Client: This site on aldo-keto reductase family 4 member C8, from Pentapetalae, mixes exposed methionines, serine-rich loops and charges of both signs. How can a helical minibinder satisfy such oily and polar groups together?

Target: MAAPIRFFELNTGAKLPCVGLGTYAMVATAIEQAIKIGYRHIDCASIYGNEKEIGGVLKKLIGDGFVKREELFITSKLWSNDHLPEDVPKALEKTLQDLQIDYVDLYLIHWPASLKKESLMPTPEMLTKPDITSTWKAMEALYDSGKARAIGVSNFSSKKLTDLLNVARVTPAVNQVECHPVWQQQGLHELCKSKGVHLSGYSPLGSQSKGEVRLKVLQNPIVTEVAEKLGKTTAQVALRWGLQTGHSVLPKSSSGARLKENLDVFDWSIPEDLFTKFSNIPQEKFCRATEFAHETHGFYKTIEELWDGEI

Starting binder: RREERREEFEYFMKWFMDFFEEQFEDYKESGGEGPNEEYYRFFFRQMRRYFDEMRRYMERLER

Computed backbone of the complex, before any changes:
Amino acid sequence: MAAPIRFFELNTGAKLPCVGLGTYAMVATAIEQAIKIGYRHIDCASIYGNEKEIGGVLKKLIGDGFVKREELFITSKLWSNDHLPEDVPKALEKTLQDLQIDYVDLYLIHWPASLKKESLMPTPEMLTKPDITSTWKAMEALYDSGKARAIGVSNFSSKKLTDLLNVARVTPAVNQVECHPVWQQQGLHELCKSKGVHLSGYSPLGSQSKGEVRLKVLQNPIVTEVAEKLGKTTAQVALRWGLQTGHSVLPKSSSGARLKENLDVFDWSIPEDLFTKFSNIPQEKFCRATEFAHETHGFYKTIEELWDGEI
Amino acid sequence: RREERREEFEYFMKWFMDFFEEQFEDYKESGGEGPNEEYYRFFFRQMRRYFDEMRRYMERLER
């Protein structure tokens, strides 16, 4: 029986709670409920449009003494229209004001794709050439200041992560990517492990916006078989698989029952004979982000270029 | 130019539709059995945000 996995240690020494709450499209009441249930890692982003409401929840729960700031692990993300070095600190400052906190535990470049400052929307004419080296230097300044206790990236392919590592002074603590039983990221996992970068898995139960994608993960025959044999739900199995594979998971739910169910992944494990069955699952990436590629306007002409073939 | 404008409209609508689909699924998952002011407020705030982006896009087309 494997020992409980409750935290992953980042290359900064920080302990990242291995189950975090994804917050896209969630309302404040549901986020408050999750913290009351036991969630301590809250994964935010400025583009989600709810950081001010989350800030109200954090201020309330900290002010009421329910939780201390140091017990929370708060992640946020730099949107693609703020990649210019002079915009990076302004973007984090707005996030800090909205969340009503003095620092984030982790700040991520949300995408390796860039937009002109004028628009949040990746229409073709707003796509611009990324200068990840200069953006990362500005992120390193946030780390030096202590306003971001760790810095990382999201949606970086193995090639893009390697390119960043070749020029980074501060090694990214995290690469947050789609990761679940149907898109296991074996190659990226090996790279991340070898370089001391933590892989954090979003959509661990499937896409949040498409029910049929969620069913491809939660009704996968192997996931279902393992769940039945262990007396667990398919969601619990998918999340526990992630933890045993060595990545954190960021499930999202506004159901109190599912919030509790998704946290019940620490004191049991998938036996090795069942765990090895996951390598037989056919692989399919669901998050393609086609809006960041365009054959005439984009720096990335195809999604193949955006993902460097990891699609 | 007409083909490029169609593509831009499709990108905008995809972003718009993805949020609404996710918000609706989130509402159903929360056990929503009637009006919830919090969901209305979040929905309308995001609607204004997307409307403002659409307006800026249309202004750029005029240029």

Consultant: Each replacement has to be judged against its local partners. All structures and binding effects here are computed, not measured, and may be mistaken.

Client: The first round is S30->I/R45->Y/Y57->K. Binder S30 touches target S254, R45 bonds to target G49's backbone and pairs with target E53, and Y57 grazes target E125. Could you say whether the variant attaches better?

Consultant: No, it is predicted to attach far less well, so the start remains the current lead. No reliable placement emerges. Losing R45's polar links is a plausible cause, but the replacements cannot be separated.

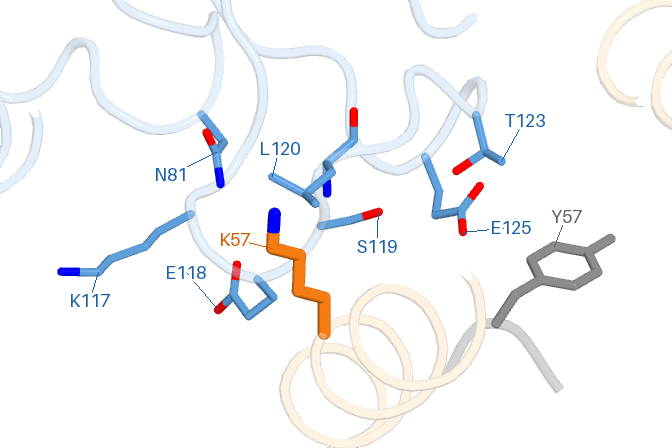
Y57->K is overlaid on the starting pose near target S119, T123 and E125, with the old side chain gray, the new one orange and target residues blue. The close-ups each come from a single predicted structure, whose polar contacts are dashed; the text follows the consensus of the predictions, so the two can differ.

Client: Binder E8 lies against target P124 near the like-charged E125, Q23 brushes target A25 and V27, and E29 engages target S253 through S255 and R258. True or false: E8->A/Q23->L/E29->D strengthens binding.

Consultant: True, predicted binding improves, and this becomes the current lead. A8 meets target T123, L23 rests on target A25, and D29 keeps the hydrogen bonds and the salt bridge to target R258. Relieving repulsion near target E125 may contribute.

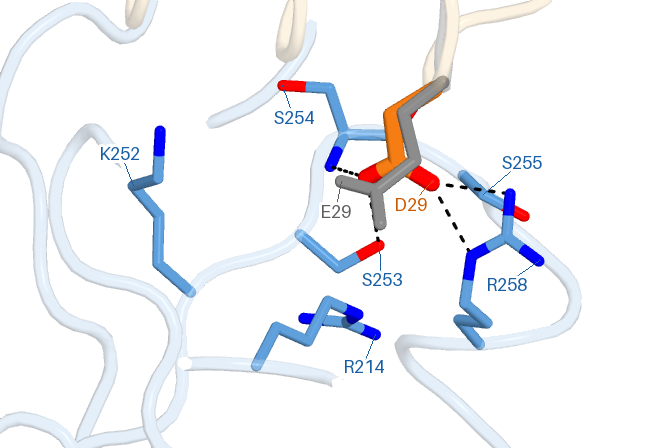
E29->D is shown with target S253, S254 and R258.

Client: Binder E7 starts out hydrogen-bonded to target H294, while Y57 touches target E125 and R60 touches target M126. Explain briefly how E7->R/Y57->T/R60->Y changes binding.

Consultant: It boosts predicted binding, and all three carry forward. R7 forms a salt bridge with target E125, T57 hydrogen-bonds to target S119, and Y60 lies across target K116, E118 and M126. Complementary charge and broader packing are likely reasons.

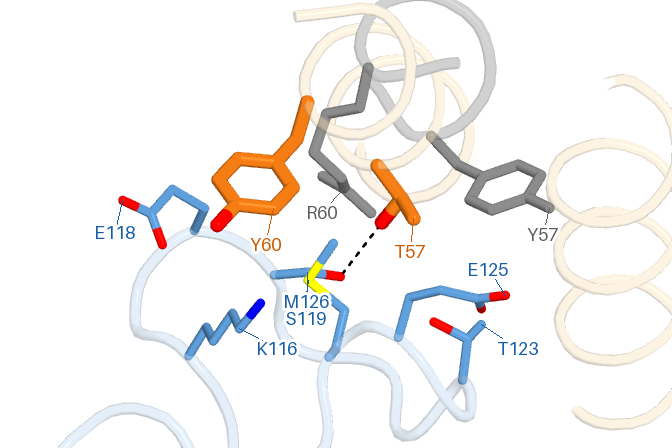
R60->Y and Y57->T are shown with target K116, E118, S119 and M126.

Client: Binder Y11 rests on target T123 and P124, while D29 holds the target loop around S254 and Y60 spans target K116, E118 and M126. What happens with Y11->D/D29->I/Y60->I?

Consultant: Predicted binding deteriorates sharply, so the current lead stays. D11 hardly reaches the target, I60 loses target K116, and I29 touches target S255 and R258 without polar bonds. Isoleucine cannot reproduce a carboxylate's network, which probably explains part of the loss.

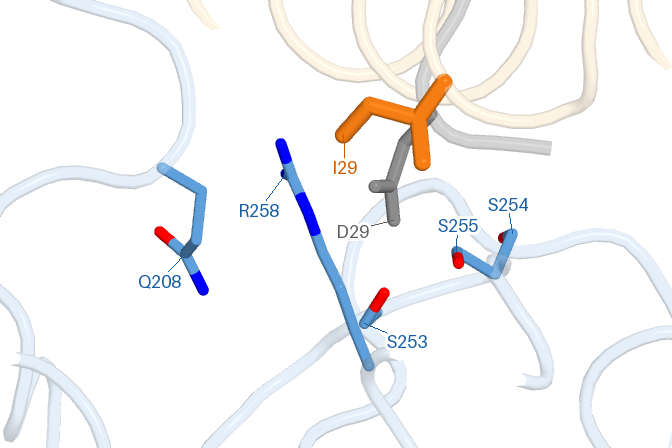
D29->I is shown with target S253, S255 and R258.

Client: Binder R7 pairs with target E125, S30 touches target S254, and Q46 bonds to target G49's backbone. Does the binder attach better after R7->Q/S30->V/Q46->V?

Consultant: No, it is expected to attach far less well, and the set is dropped. Q7 trades the salt bridge for a hydrogen bond to target H294, V30 still touches target S254, and V46 has no lasting contact. The lost polar links may outweigh the new one.

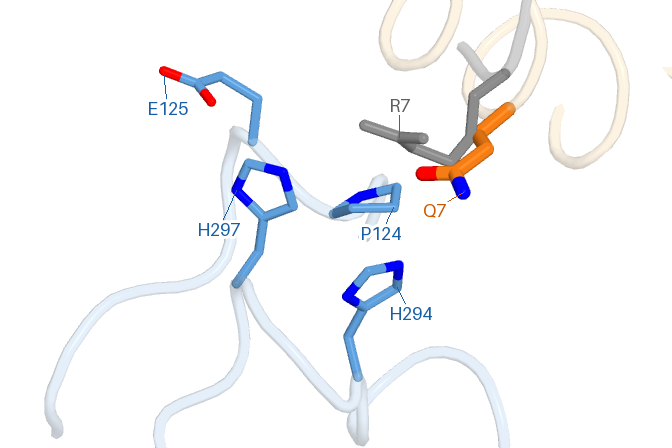
R7->Q is shown with target P124, E125 and H294.

Client: Binder F12 sits on target M121, and binder E53 bonds to target L120's backbone. True or false: F12->L/E53->D strengthens binding.

Consultant: False; modelled binding is essentially unchanged, and neither is kept. L12 still covers target M121, while D53 bonds to the backbones of target L120 and M121. The smaller residues apparently do much the same jobs.

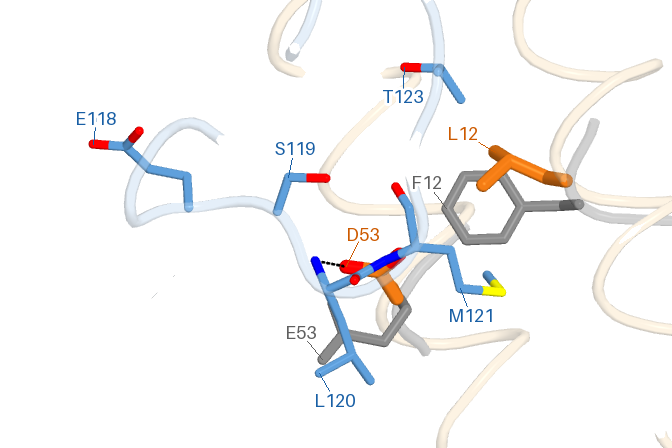
E53->D and F12->L are shown with target L120, M121 and T123.

Client: Binder E21 skims target S209, D26 hydrogen-bonds to target S254, and S30 touches that same serine. How does E21->D/D26->N/S30->A change binding?

Consultant: It leaves predicted binding as is, so the current lead stands. D21 and A30 make only glancing contact. N26 bonds instead to target Q208, K252 and the backbones of Y24 and A25, perhaps compensating for the lost bond.

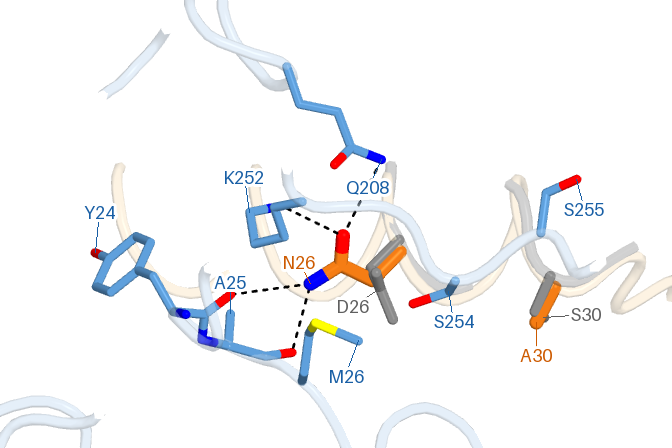
D26->N and S30->A are shown with target Y24, A25, Q208, K252 and S254.

Client: Binder F12 covers target M121, and L61 touches target E125 and M126. Binder E22 rests on target Y24, bonds to target S209 and pairs with target K252. What happens with F12->Q/E22->Y/L61->R?

Consultant: Binding is expected to deteriorate, so none is retained. Q12 still meets target M121 and R61 pairs with target E125, but Y22 keeps only packing contacts. Losing the glutamate's salt bridge and hydrogen bonds is a likely cost.

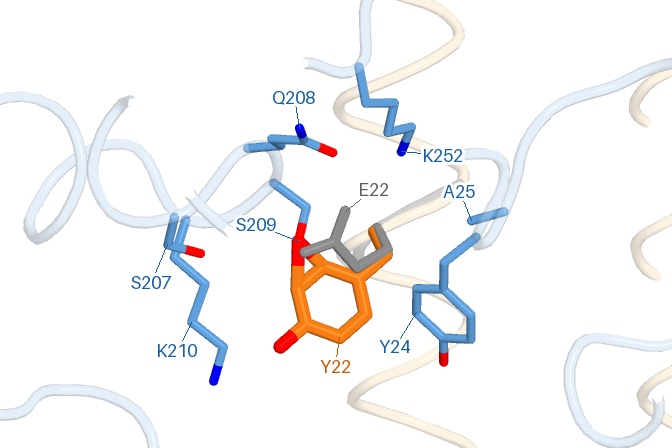
E22->Y is shown with target Y24, S209 and K252.

Client: Binder E4 sits against the like-charged target E125, binder E53 bonds to target L120, and L61 touches target E125 and M126. Could you say whether E4->N/E53->D/L61->T attaches better?

Consultant: No, about as before in the prediction, and the current lead stays. N4 scarcely reaches target E125, D53 adds a backbone bond to target M121, and T61 loses target M126. Small gains and losses may cancel.

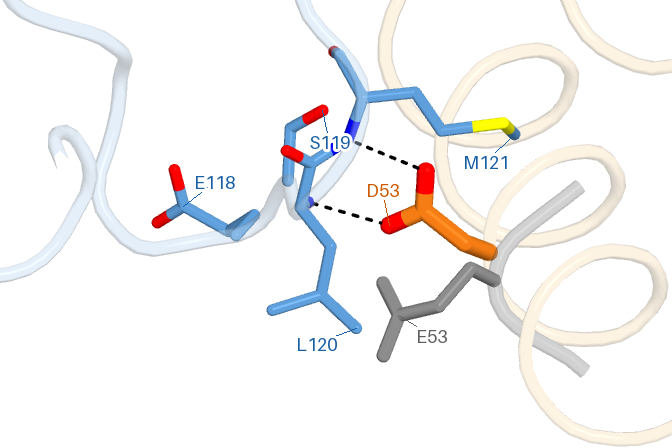
E53->D is shown with target S119, L120 and M121.

Client: Binder F19 covers target Y24 and A25, E22 pairs with target K252, and binder E53 bonds to target L120. True or false: F19->M/E22->Q/E53->K strengthens binding.

Consultant: False; computed binding gets weaker, and the set is discarded. M19 only grazes its partners, Q22 hydrogen-bonds to target K252 without the charge pairing, and K53 loses the backbone bond. Any of these could matter, though both rounds that remove E22 fare worse.

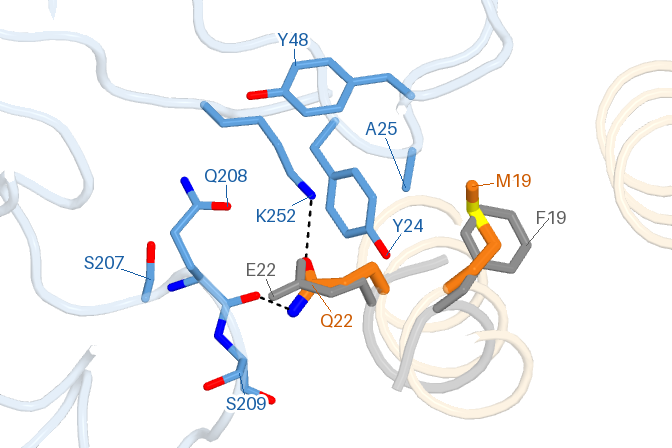
E22->Q and F19->M are shown with target Y24, A25, Q208 and K252.

Client: Binder Y11 lies on target T123 and P124, and binder E53 bonds to target L120's backbone. How does Y11->M/E53->S change binding?

Consultant: It boosts predicted binding, making this the current lead. M11 contacts target M121, P122, T123 and E291, while S53 preserves the backbone bond. Flexible methionine may follow this loop better than a rigid ring, but neither replacement is tested alone.

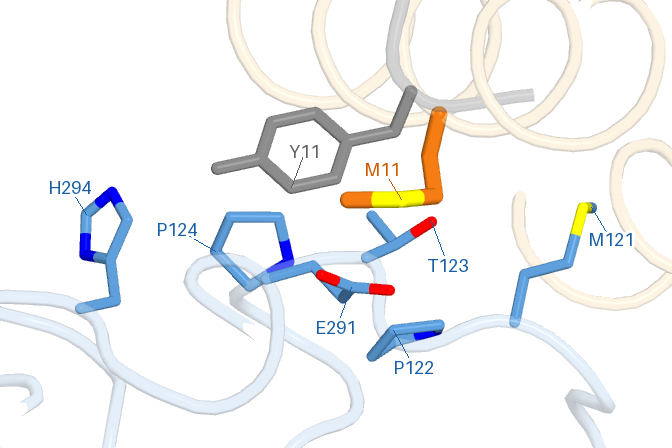
Y11->M is shown with target M121, P122, T123 and E291.

Client: Binder R49 bonds to the backbones of target S46 and I47, Y50 touches target M121, and M58 has no stable partner. What happens with R49->M/Y50->L/M58->L?

Consultant: Binding is predicted to stay level, and nothing carries forward. M49 loses those bonds but still touches target L120, L50 keeps target M121, and L58 stays out of contact. The contacts do not explain why the lost bonds cost so little.

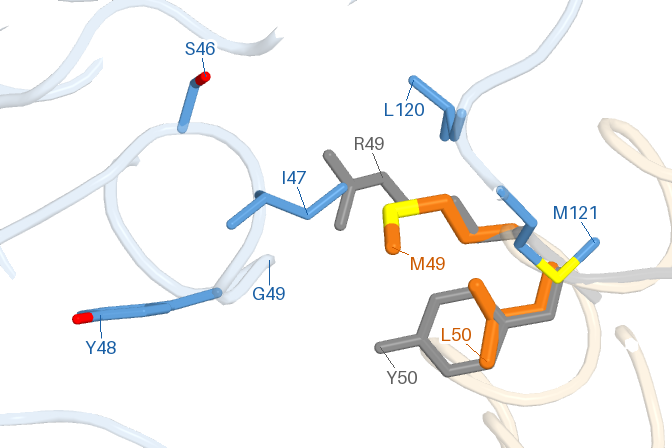
R49->M and Y50->L are shown with target S46, I47, L120 and M121.

Client: Binder S30 touches target S254, while G34, in the binder's loop, makes no consistent contact and Y50 meets target M121. Does the binder attach better after S30->G/G34->I/Y50->L?

Consultant: No, modelled attachment is about as before, so the current lead holds. I34 reaches target V27, T29 and A30, G30 makes only faint contact, and L50 retains target M121. Extra contact evidently need not bring a net gain.

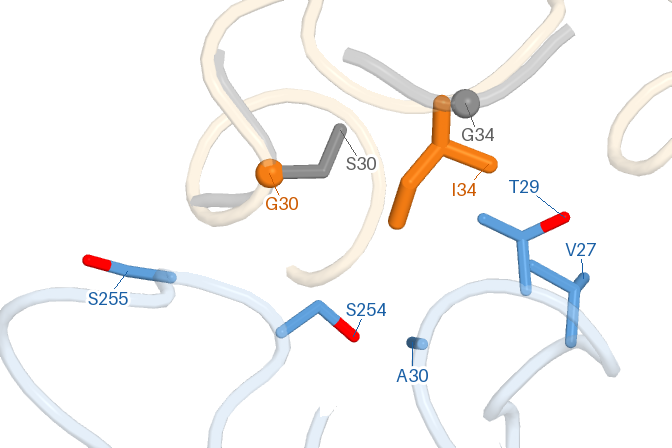
G34->I and S30->G are shown with target V27, T29, A30 and S254.

Client: Binder D26 engages target M26, K252 and S254, F42 rests on target A25 and N50, and L61 touches target E125. True or false: D26->G/F42->W/L61->W strengthens binding.

Consultant: False; predicted binding gets much weaker, and the set is rejected. W42 adds target M26, V27 and a backbone bond to G49, and W61 adds target M126, but G26 loses its salt bridge and hydrogen bond. Glycine may also loosen the helix, and the bulky rings may fit poorly.

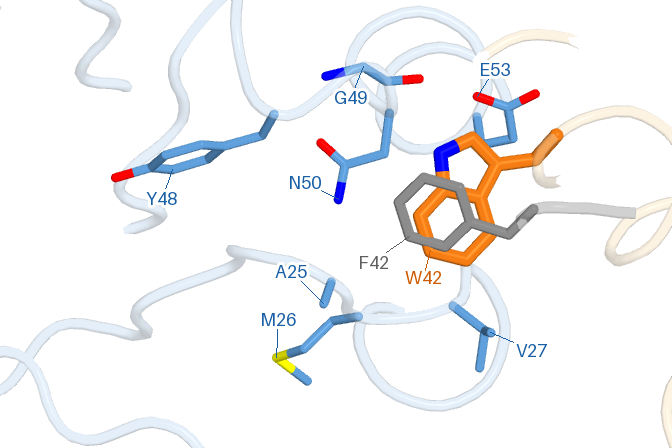
F42->W is shown with target A25, M26, V27, G49 and N50.

Client: Which design comes out best overall?

Consultant: The one carrying E7->R/E8->A/Y11->M/Q23->L/E29->D/E53->S/Y57->T/R60->Y. It is predicted to bind far better than the start, with a confidently modelled interface.

Final binder: RREERRRAFEMFMKWFMDFFEELFEDYKDSGGEGPNEEYYRFFFRQMRRYFDSMRRTMEYLER

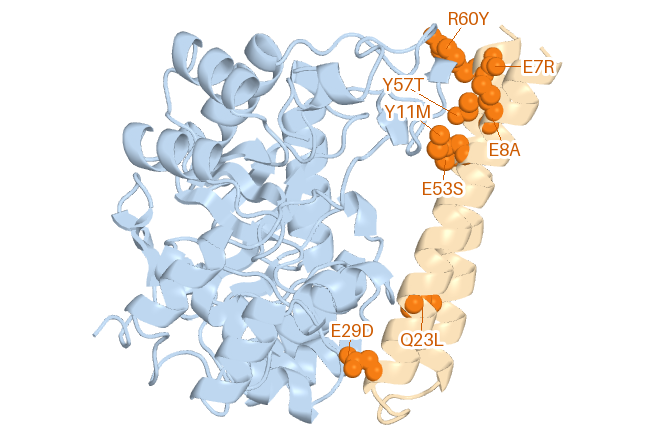
The final complex shows the target in pale blue and the binder in pale orange, with side chains that differ from the start as orange spheres.

Client: So what does this target want from a binder?

Consultant: The predictions favor acids at binder positions 22 and 29, facing target K252 and R258, and a hydrogen-bonding aspartate or asparagine at 26. Around target M121 they favor hydrophobic binder residues: M11, W15, and phenylalanine or leucine at 12. Binder F19 and F42 cover the patch around target A25.

The favored polar links join binder R7 to target E125, E38 to target T29, R45 to target E53, and Q46 to the nearby target backbone. Small hydrogen-bonding residues at binder 53 and 57 suit target L120 and S119, with an aromatic at 60 over target M126.

Because the replacements come in groups, the cautions are inferences. The predictions disfavor removing the binder's acids at 22 or 29, stripping its polar groups at 26, 45 or 46, and placing aspartate at 11 or a branched side chain at 30.